# Fitting a nanobody to a response regulatory domain

The site on this response regulatory domain-containing protein from Pseudomonadota posed a mixed chemical problem. Its helices offered nonpolar side chains to cover, while the neighboring loops carried acidic groups that are costly to bury without hydrogen-bond partners. All structures and binding outcomes here were computed, not measured.

Target sequence: MRILLVDDDPFMLSMLADMLEDLGQLNVRSESDARQALLVLPQYRPDLLVCDLSMPEMDGIEFLRKAADSHFGGTVALLSGMDAGIRQAAETLARAHGLTLLGTIAKPATPAALAELLTQAAARRAG

Starting nanobody: DVQLVESGGGLVQPGGSLRLSCAASESLSSLTLVAWYRQGPGEQRELVAVIFSSGIPYYADSVKGRFTISRDNAKNMVYLLMSNLRPEDTAVYYCNRNYNGPWGQGTQVTVSS

Numbering runs sequentially along each chain, without an antibody scheme. Each candidate carried substitutions in the nanobody and was compared with the baseline, the best design up to that point.

## Ala35→Lys/Pro57→Asn

Our model suggested that Ala35→Lys/Pro57→Asn severely hindered recognition of the target. Ala35 in CDR1 had grazed target Ile86, and Pro57 in CDR2 target Leu93. No reliable complex emerged, perhaps because lysine brought charge to a nonpolar spot or losing proline relaxed the loop.

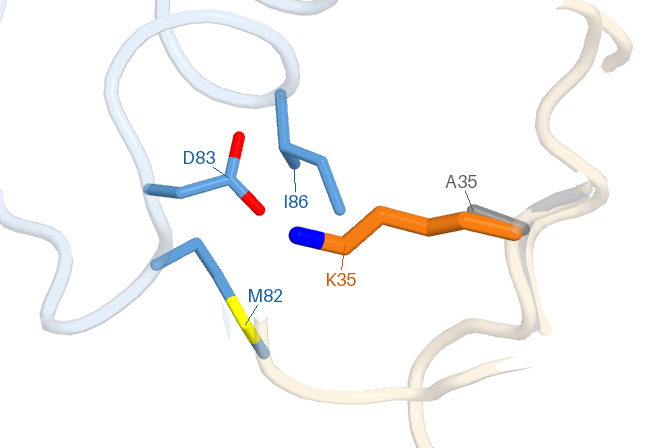
Ala35→Lys overlaid on the earlier pose near target Met82, Asp83 and Ile86, with the old side chain gray, the new orange and target residues blue. The close-ups each come from a single predicted structure, whose polar contacts are dashed; only those that persist from model to model count as bonds in the text.

## Thr32→Asn/Phe52→Gln/Asn98→His

With Thr32→Asn/Phe52→Gln/Asn98→His, the binder was predicted to bind far less avidly. Thr32 had hydrogen-bonded to target Ser54, and Asn98 in CDR3 to the target backbone at Gly81 and Asp83. Phe52 had covered target Leu53, Ile61 and Leu93, a greasy patch probably ill suited to glutamine. The candidate's placement was uncertain.

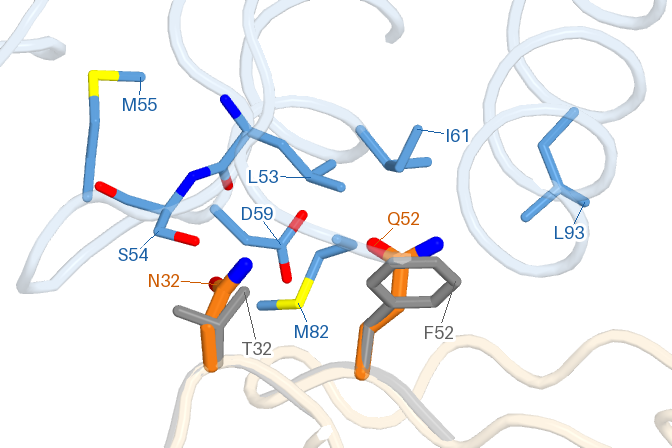
Thr32→Asn/Phe52→Gln overlaid on the earlier pose near target Leu53, Ser54 and Ile61.

## Leu33→Ser/Ile56→Met

For Leu33→Ser/Ile56→Met, computed binding strength shrank sharply. Leu33 had rested against target Met82 and Ile86, and Ile56 against target Ile61 and Leu93. The model could not settle on a complex, plausibly because serine left too little nonpolar surface.

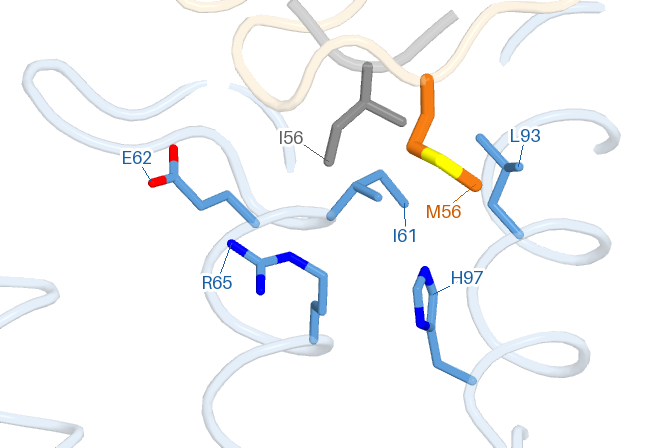
Ile56→Met near target Ile61, Leu93 and His97.

## Thr32→Lys/Ser54→Arg

Following Thr32→Lys/Ser54→Arg, the target was expected to be bound much worse. The binder's Ser54 had hydrogen-bonded to target Asp59 and leaned on target Glu62. Despite those acids, the cationic pair gave no trustworthy pose, possibly because long side chains did not fit.

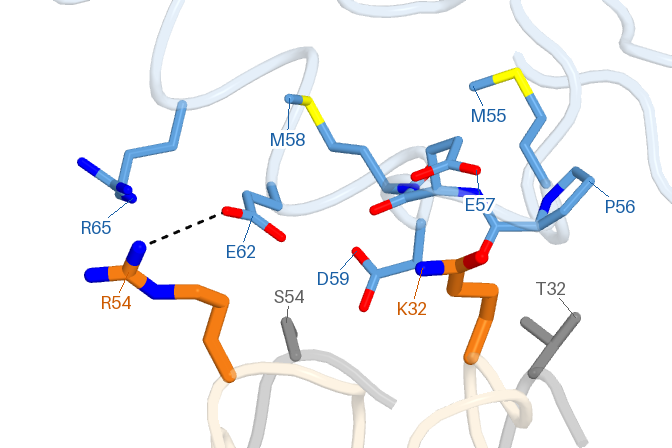
Thr32→Lys/Ser54→Arg near target Glu57, Asp59 and Glu62.

## Leu33→Trp/Arg97→Ile

The modeled outcome of Leu33→Trp/Arg97→Ile was greatly loosened binding. Leu33 and, marginally, Arg97 had both touched target Met82 and Ile86. The replacements were hydrophobic, yet docking became uncertain, suggesting that shape mattered too.

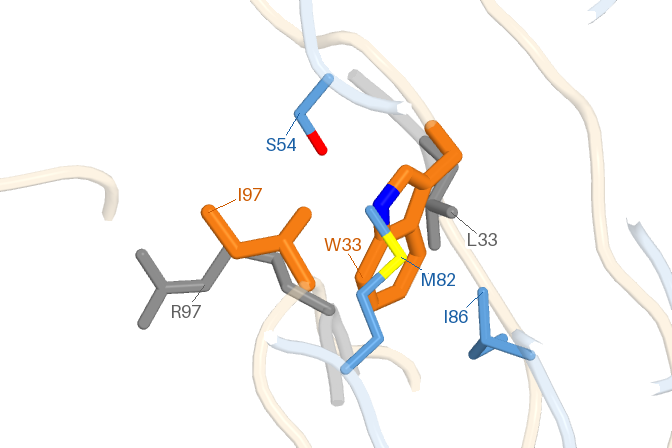
Leu33→Trp/Arg97→Ile near target Met82 and Ile86.

## Ala35→Lys/Phe52→Leu

The Ala35→Lys/Phe52→Leu candidate looked, by prediction, like a far worse binder. Leucine preserved the nonpolar character of position 52, but no dependable complex formed. Lysine near target Ile86, shared with the first candidate, was a suspect, though never tested alone.

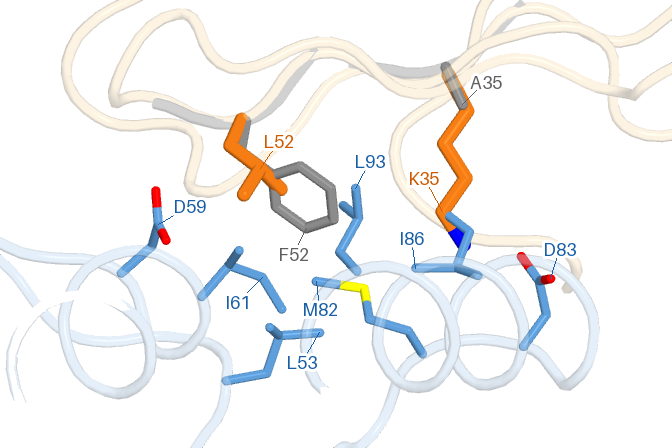
Ala35→Lys/Phe52→Leu overlaid on the earlier pose near target Ile61, Ile86 and Leu93.

## Leu33→Gln/Ser53→Arg/Tyr99→Val

Our model suggested that Leu33→Gln/Ser53→Arg/Tyr99→Val strongly hindered recognition. Ser53 had hydrogen-bonded to target Asp59, and the Tyr99 backbone to target Asp83. The pose was unresolved; a polar amide facing target Met82 and Ile86 may have contributed.

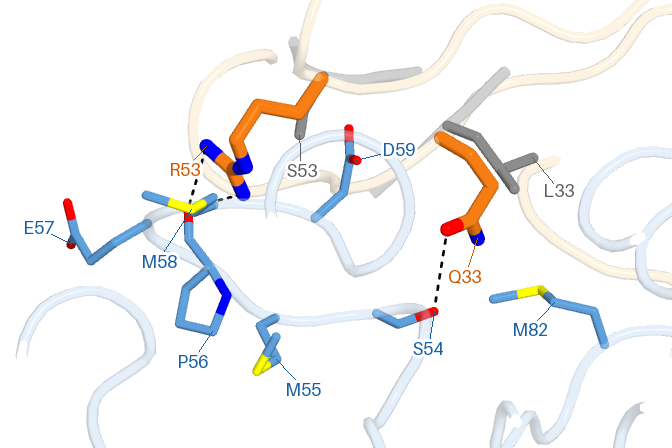
Leu33→Gln/Ser53→Arg near target Asp59 and Met82.

## Tyr58→Trp/Tyr99→Thr

With Tyr58→Trp/Tyr99→Thr, the binder was predicted to bind more avidly. Trp58 lay on target Ala89, Thr92 and Leu93 as tyrosine had, presumably covering that helix with a broader ring. Thr99 stayed against target Asp83, hydrogen-bonding through its hydroxyl where tyrosine had used its backbone. Either could have helped, and both entered the baseline.

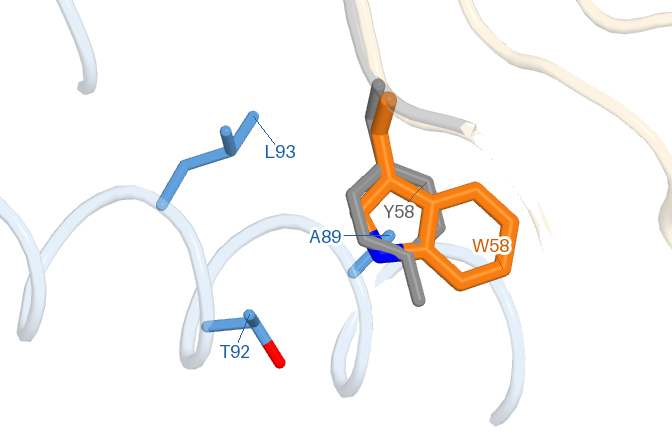
Tyr58→Trp near target Ala89, Thr92 and Leu93.

## Phe52→Met/Ile56→Glu

For Phe52→Met/Ile56→Glu, computed binding strength grew. Met52 kept target Ile61 and Leu93, exchanging target Leu53 and Ala90 for Asp59. Glu56 gave up target Ile61, retained Leu93 and hydrogen-bonded to target His97. A flexible nonpolar chain and a new polar partner apparently outweighed the lost bond from the binder's Ser54 side chain to target Asp59. Both substitutions were carried forward.

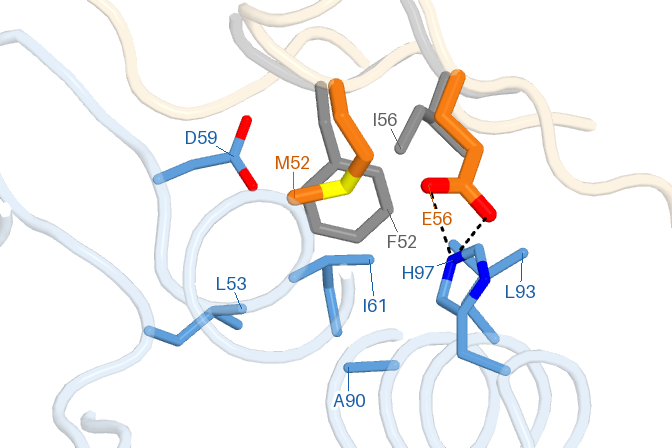
Phe52→Met/Ile56→Glu near target Ile61, Leu93 and His97.

## Leu33→Arg/Ser53→His

Following Leu33→Arg/Ser53→His, the target was expected to be bound far worse than by the new baseline. Ser53 had held target Asp59 through both backbone and hydroxyl. Histidine may have disturbed that grip, while arginine put charge beside target Met82 and Ile86. No convincing arrangement was found.

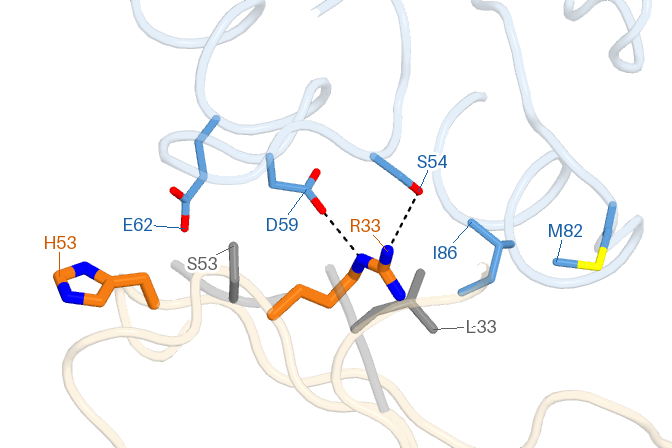
Leu33→Arg/Ser53→His near target Asp59, Met82 and Ile86.

## Thr32→Arg/Glu56→Thr/Pro57→Glu

Modeling suggested that Thr32→Arg/Glu56→Thr/Pro57→Glu loosened binding drastically. Thr32 had nestled among target Leu53, Ser54 and Met82, probably tight quarters for arginine, and threonine at 56 may have fallen short of target His97. The binder could not be placed reliably.

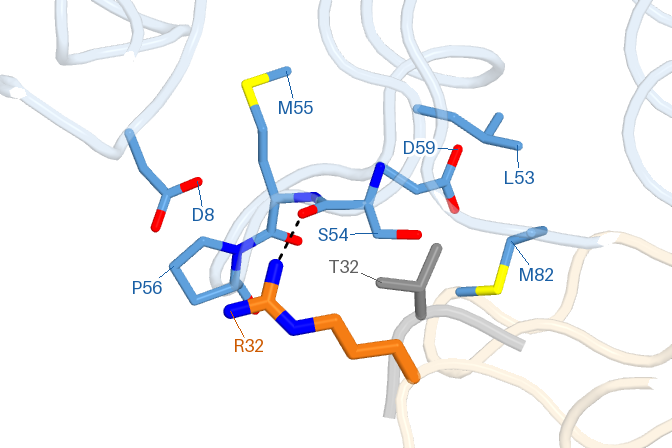
Thr32→Arg near target Leu53, Ser54 and Met82.

## Leu33→Ile/Ser54→Thr

The Leu33→Ile/Ser54→Thr candidate looked like a much worse binder in the model. These conservative changes left no credible pose. Both added branching next to the backbone, which might have distorted the fit against target Met82 and Ile86 or the backbone bond to target Asp59.

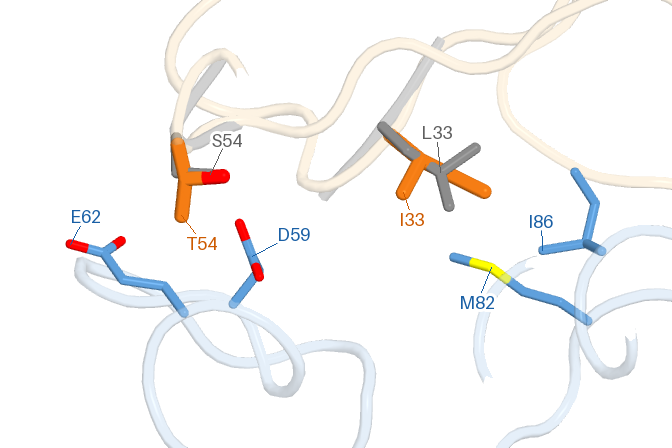
Leu33→Ile/Ser54→Thr overlaid on the earlier pose near target Asp59, Met82 and Ile86.

## Thr32→Val/Ser53→Asp/Ser54→Gln

Our model suggested that Thr32→Val/Ser53→Asp/Ser54→Gln badly hindered recognition. Valine lacked the hydroxyl that had bonded to target Ser54, and aspartate at 53 would likely have repelled target Asp59. The complex remained undefined.

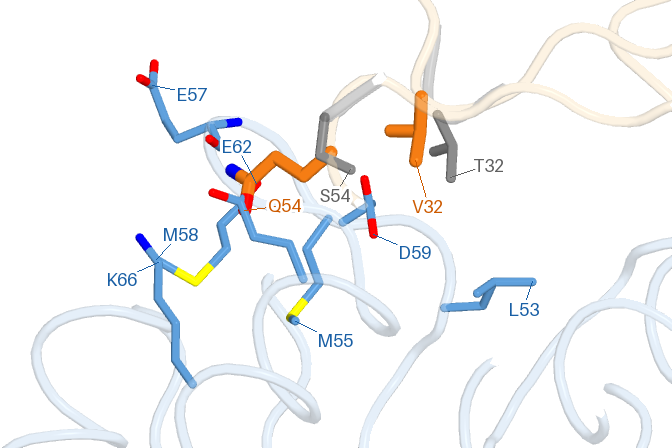
Thr32→Val/Ser54→Gln overlaid on the earlier pose near target Leu53, Asp59 and Glu62.

## Leu33→Tyr/Asn100→Ser

With Leu33→Tyr/Asn100→Ser, the binder was predicted to bind much less avidly. Tyr33 still met target Met82 and Ile86, and neither residue at 100 made lasting contact. However, framework Tyr37 lost its hydrogen bond to target Asp83, and Met52 left target Ile61, as though the larger ring had wedged the surfaces apart.

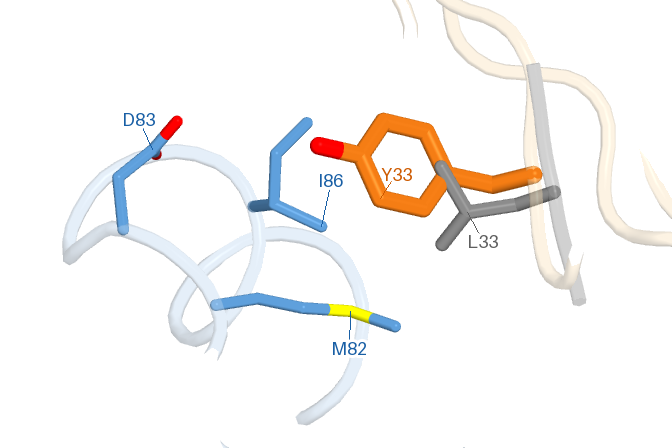
Leu33→Tyr near target Met82, Asp83 and Ile86.

## Thr32→Glu/Ser53→Asn/Asn98→Trp

For Thr32→Glu/Ser53→Asn/Asn98→Trp, computed binding strength fell steeply. The binder shifted: Glu32 formed a salt bridge with target Arg65, and Trp98 lay against target Asp59 and Ile86. Position 53 released target Asp59, Leu33 moved from target Met82 and Ile86 to Ile61, and Tyr37 lost target Asp83. The new contacts apparently could not replace the old.

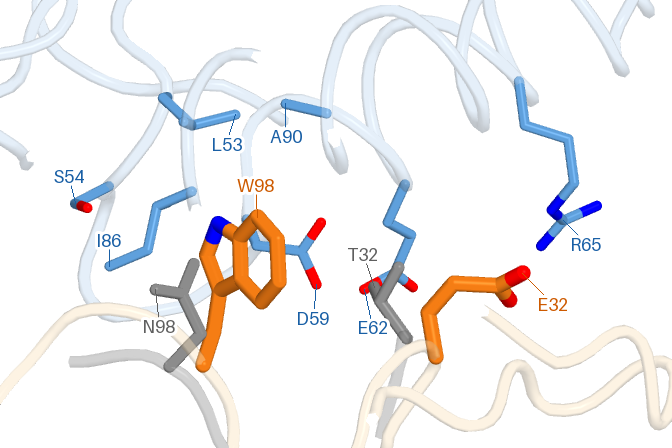
Thr32→Glu/Asn98→Trp near target Asp59, Arg65 and Ile86, with the old binder overlaid on the new pose.

## Ser53→Gln/Ser54→Ala/Asn98→Asp

Following Ser53→Gln/Ser54→Ala/Asn98→Asp, the target was expected to be bound better. Gln53 and Ala54 kept their backbone bonds to target Asp59, so the serine hydroxyls seemed dispensable, and Gln53 also lay against that aspartate. Asp98 settled onto target Met82, which Asn98 had by then only brushed. Asn100 gained a hydrogen bond to the target's Gly81 backbone, and Glu56 pressed closer to target His97. The three substitutions, their contributions unseparated, joined the baseline.

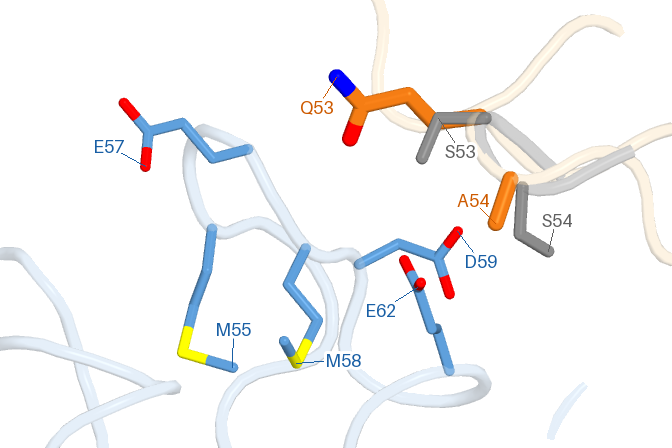
Ser53→Gln/Ser54→Ala near target Asp59 and Glu62.

## Glu56→Gln/Thr99→Ser

The modeled complex suggested that Glu56→Gln/Thr99→Ser left binding about the same. Gln56 packed less but still hydrogen-bonded to target His97, and Ser99 reproduced threonine's contacts with target Asp83. Hydrogen bonding thus seemed to matter more than the charge or methyl group. The baseline was retained.

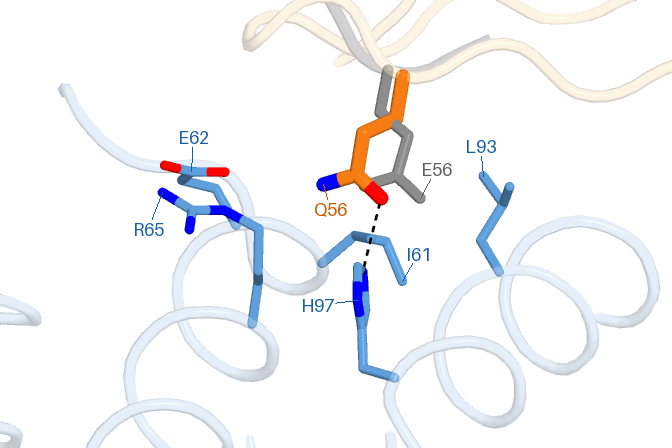
Glu56→Gln near target Leu93 and His97.

## Ala54→Asn/Asp98→Leu

The Ala54→Asn/Asp98→Leu candidate looked, by prediction, like a far worse binder. Asparagine may have crowded the approach to target Asp59 and Glu62. Leucine might have been expected to suit target Met82, but without a reliable pose the cause stayed open.

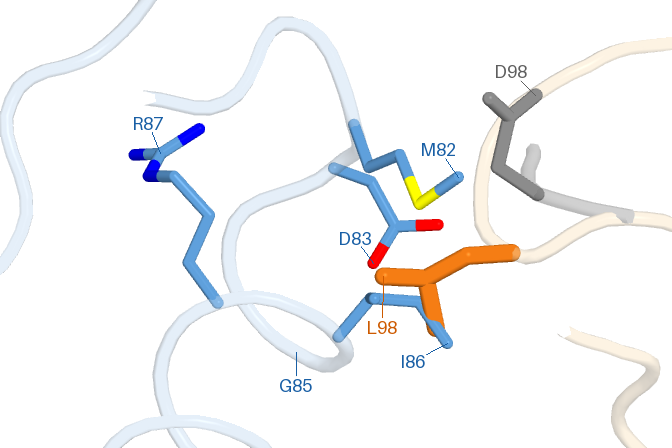
Asp98→Leu overlaid on the earlier pose near target Met82, Asp83 and Ile86.

## Thr32→Leu/Leu33→Tyr

Our model suggested that Thr32→Leu/Leu33→Tyr greatly hindered recognition. Both positions kept their packing partners, but Leu32 could not hydrogen-bond to target Ser54. The Gln53 backbone released target Asp59, and Glu56 packed less on target His97. Tyr37 lost target Asp83, as in the earlier Tyr33 candidate, again hinting at excess bulk.

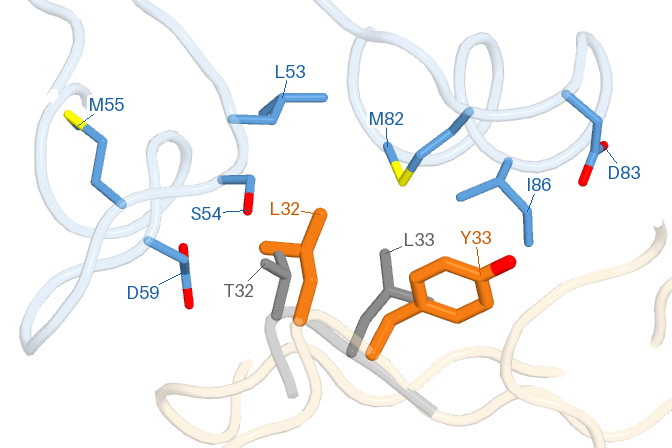
Thr32→Leu/Leu33→Tyr near target Ser54, Met82 and Asp83.

## The resulting design

The best design carried Phe52→Met/Ser53→Gln/Ser54→Ala/Ile56→Glu/Tyr58→Trp/Asn98→Asp/Tyr99→Thr. It was predicted to bind far better than the starting nanobody, with a confidently modeled interface.

Final nanobody: DVQLVESGGGLVQPGGSLRLSCAASESLSSLTLVAWYRQGPGEQRELVAVIMQAGEPWYADSVKGRFTISRDNAKNMVYLLMSNLRPEDTAVYYCNRDTNGPWGQGTQVTVSS

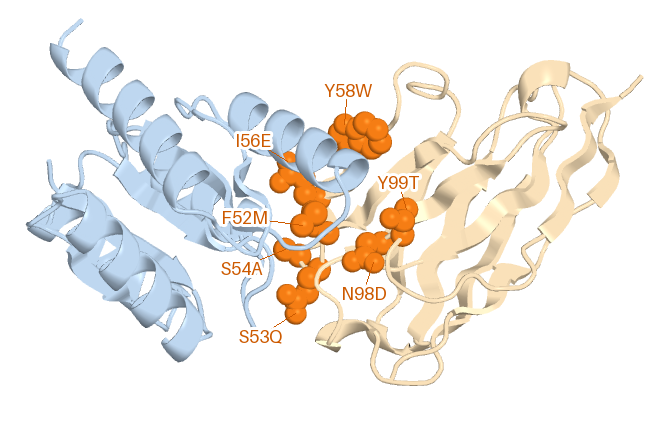
The whole final complex, with the target pale blue, the binder pale orange and side chains differing from the start as orange spheres.

## What this target wants

The predictions favored nonpolar cover for the target's helices: Met52 over Leu53, Ile61 and Leu93, Trp58 over Ala89, Thr92 and Leu93, Leu33 over Met82 and Ile86, and framework Leu47 over Gly85 and Ile86.

They also favored neutral hydrogen-bond donors for the target's aspartates. Asp59 took the binder's backbone at 53 and 54, with glutamine and a small alanine there, while Asp83 took Tyr37 and threonine or serine at 99. Glutamate or glutamine at 56 suited target His97. Thr32 bonded to target Ser54, Asp98 rested on target Met82, and Asn100 reached the target's Gly81 backbone.

The predictions disfavored replacing Thr32 or Leu33, enlarging position 54 beyond serine, putting large nonpolar groups at 98, and adding lysine or arginine, even near the target's acids. Because substitutions always came in groups, these cautions reflect recurring patterns rather than isolated effects.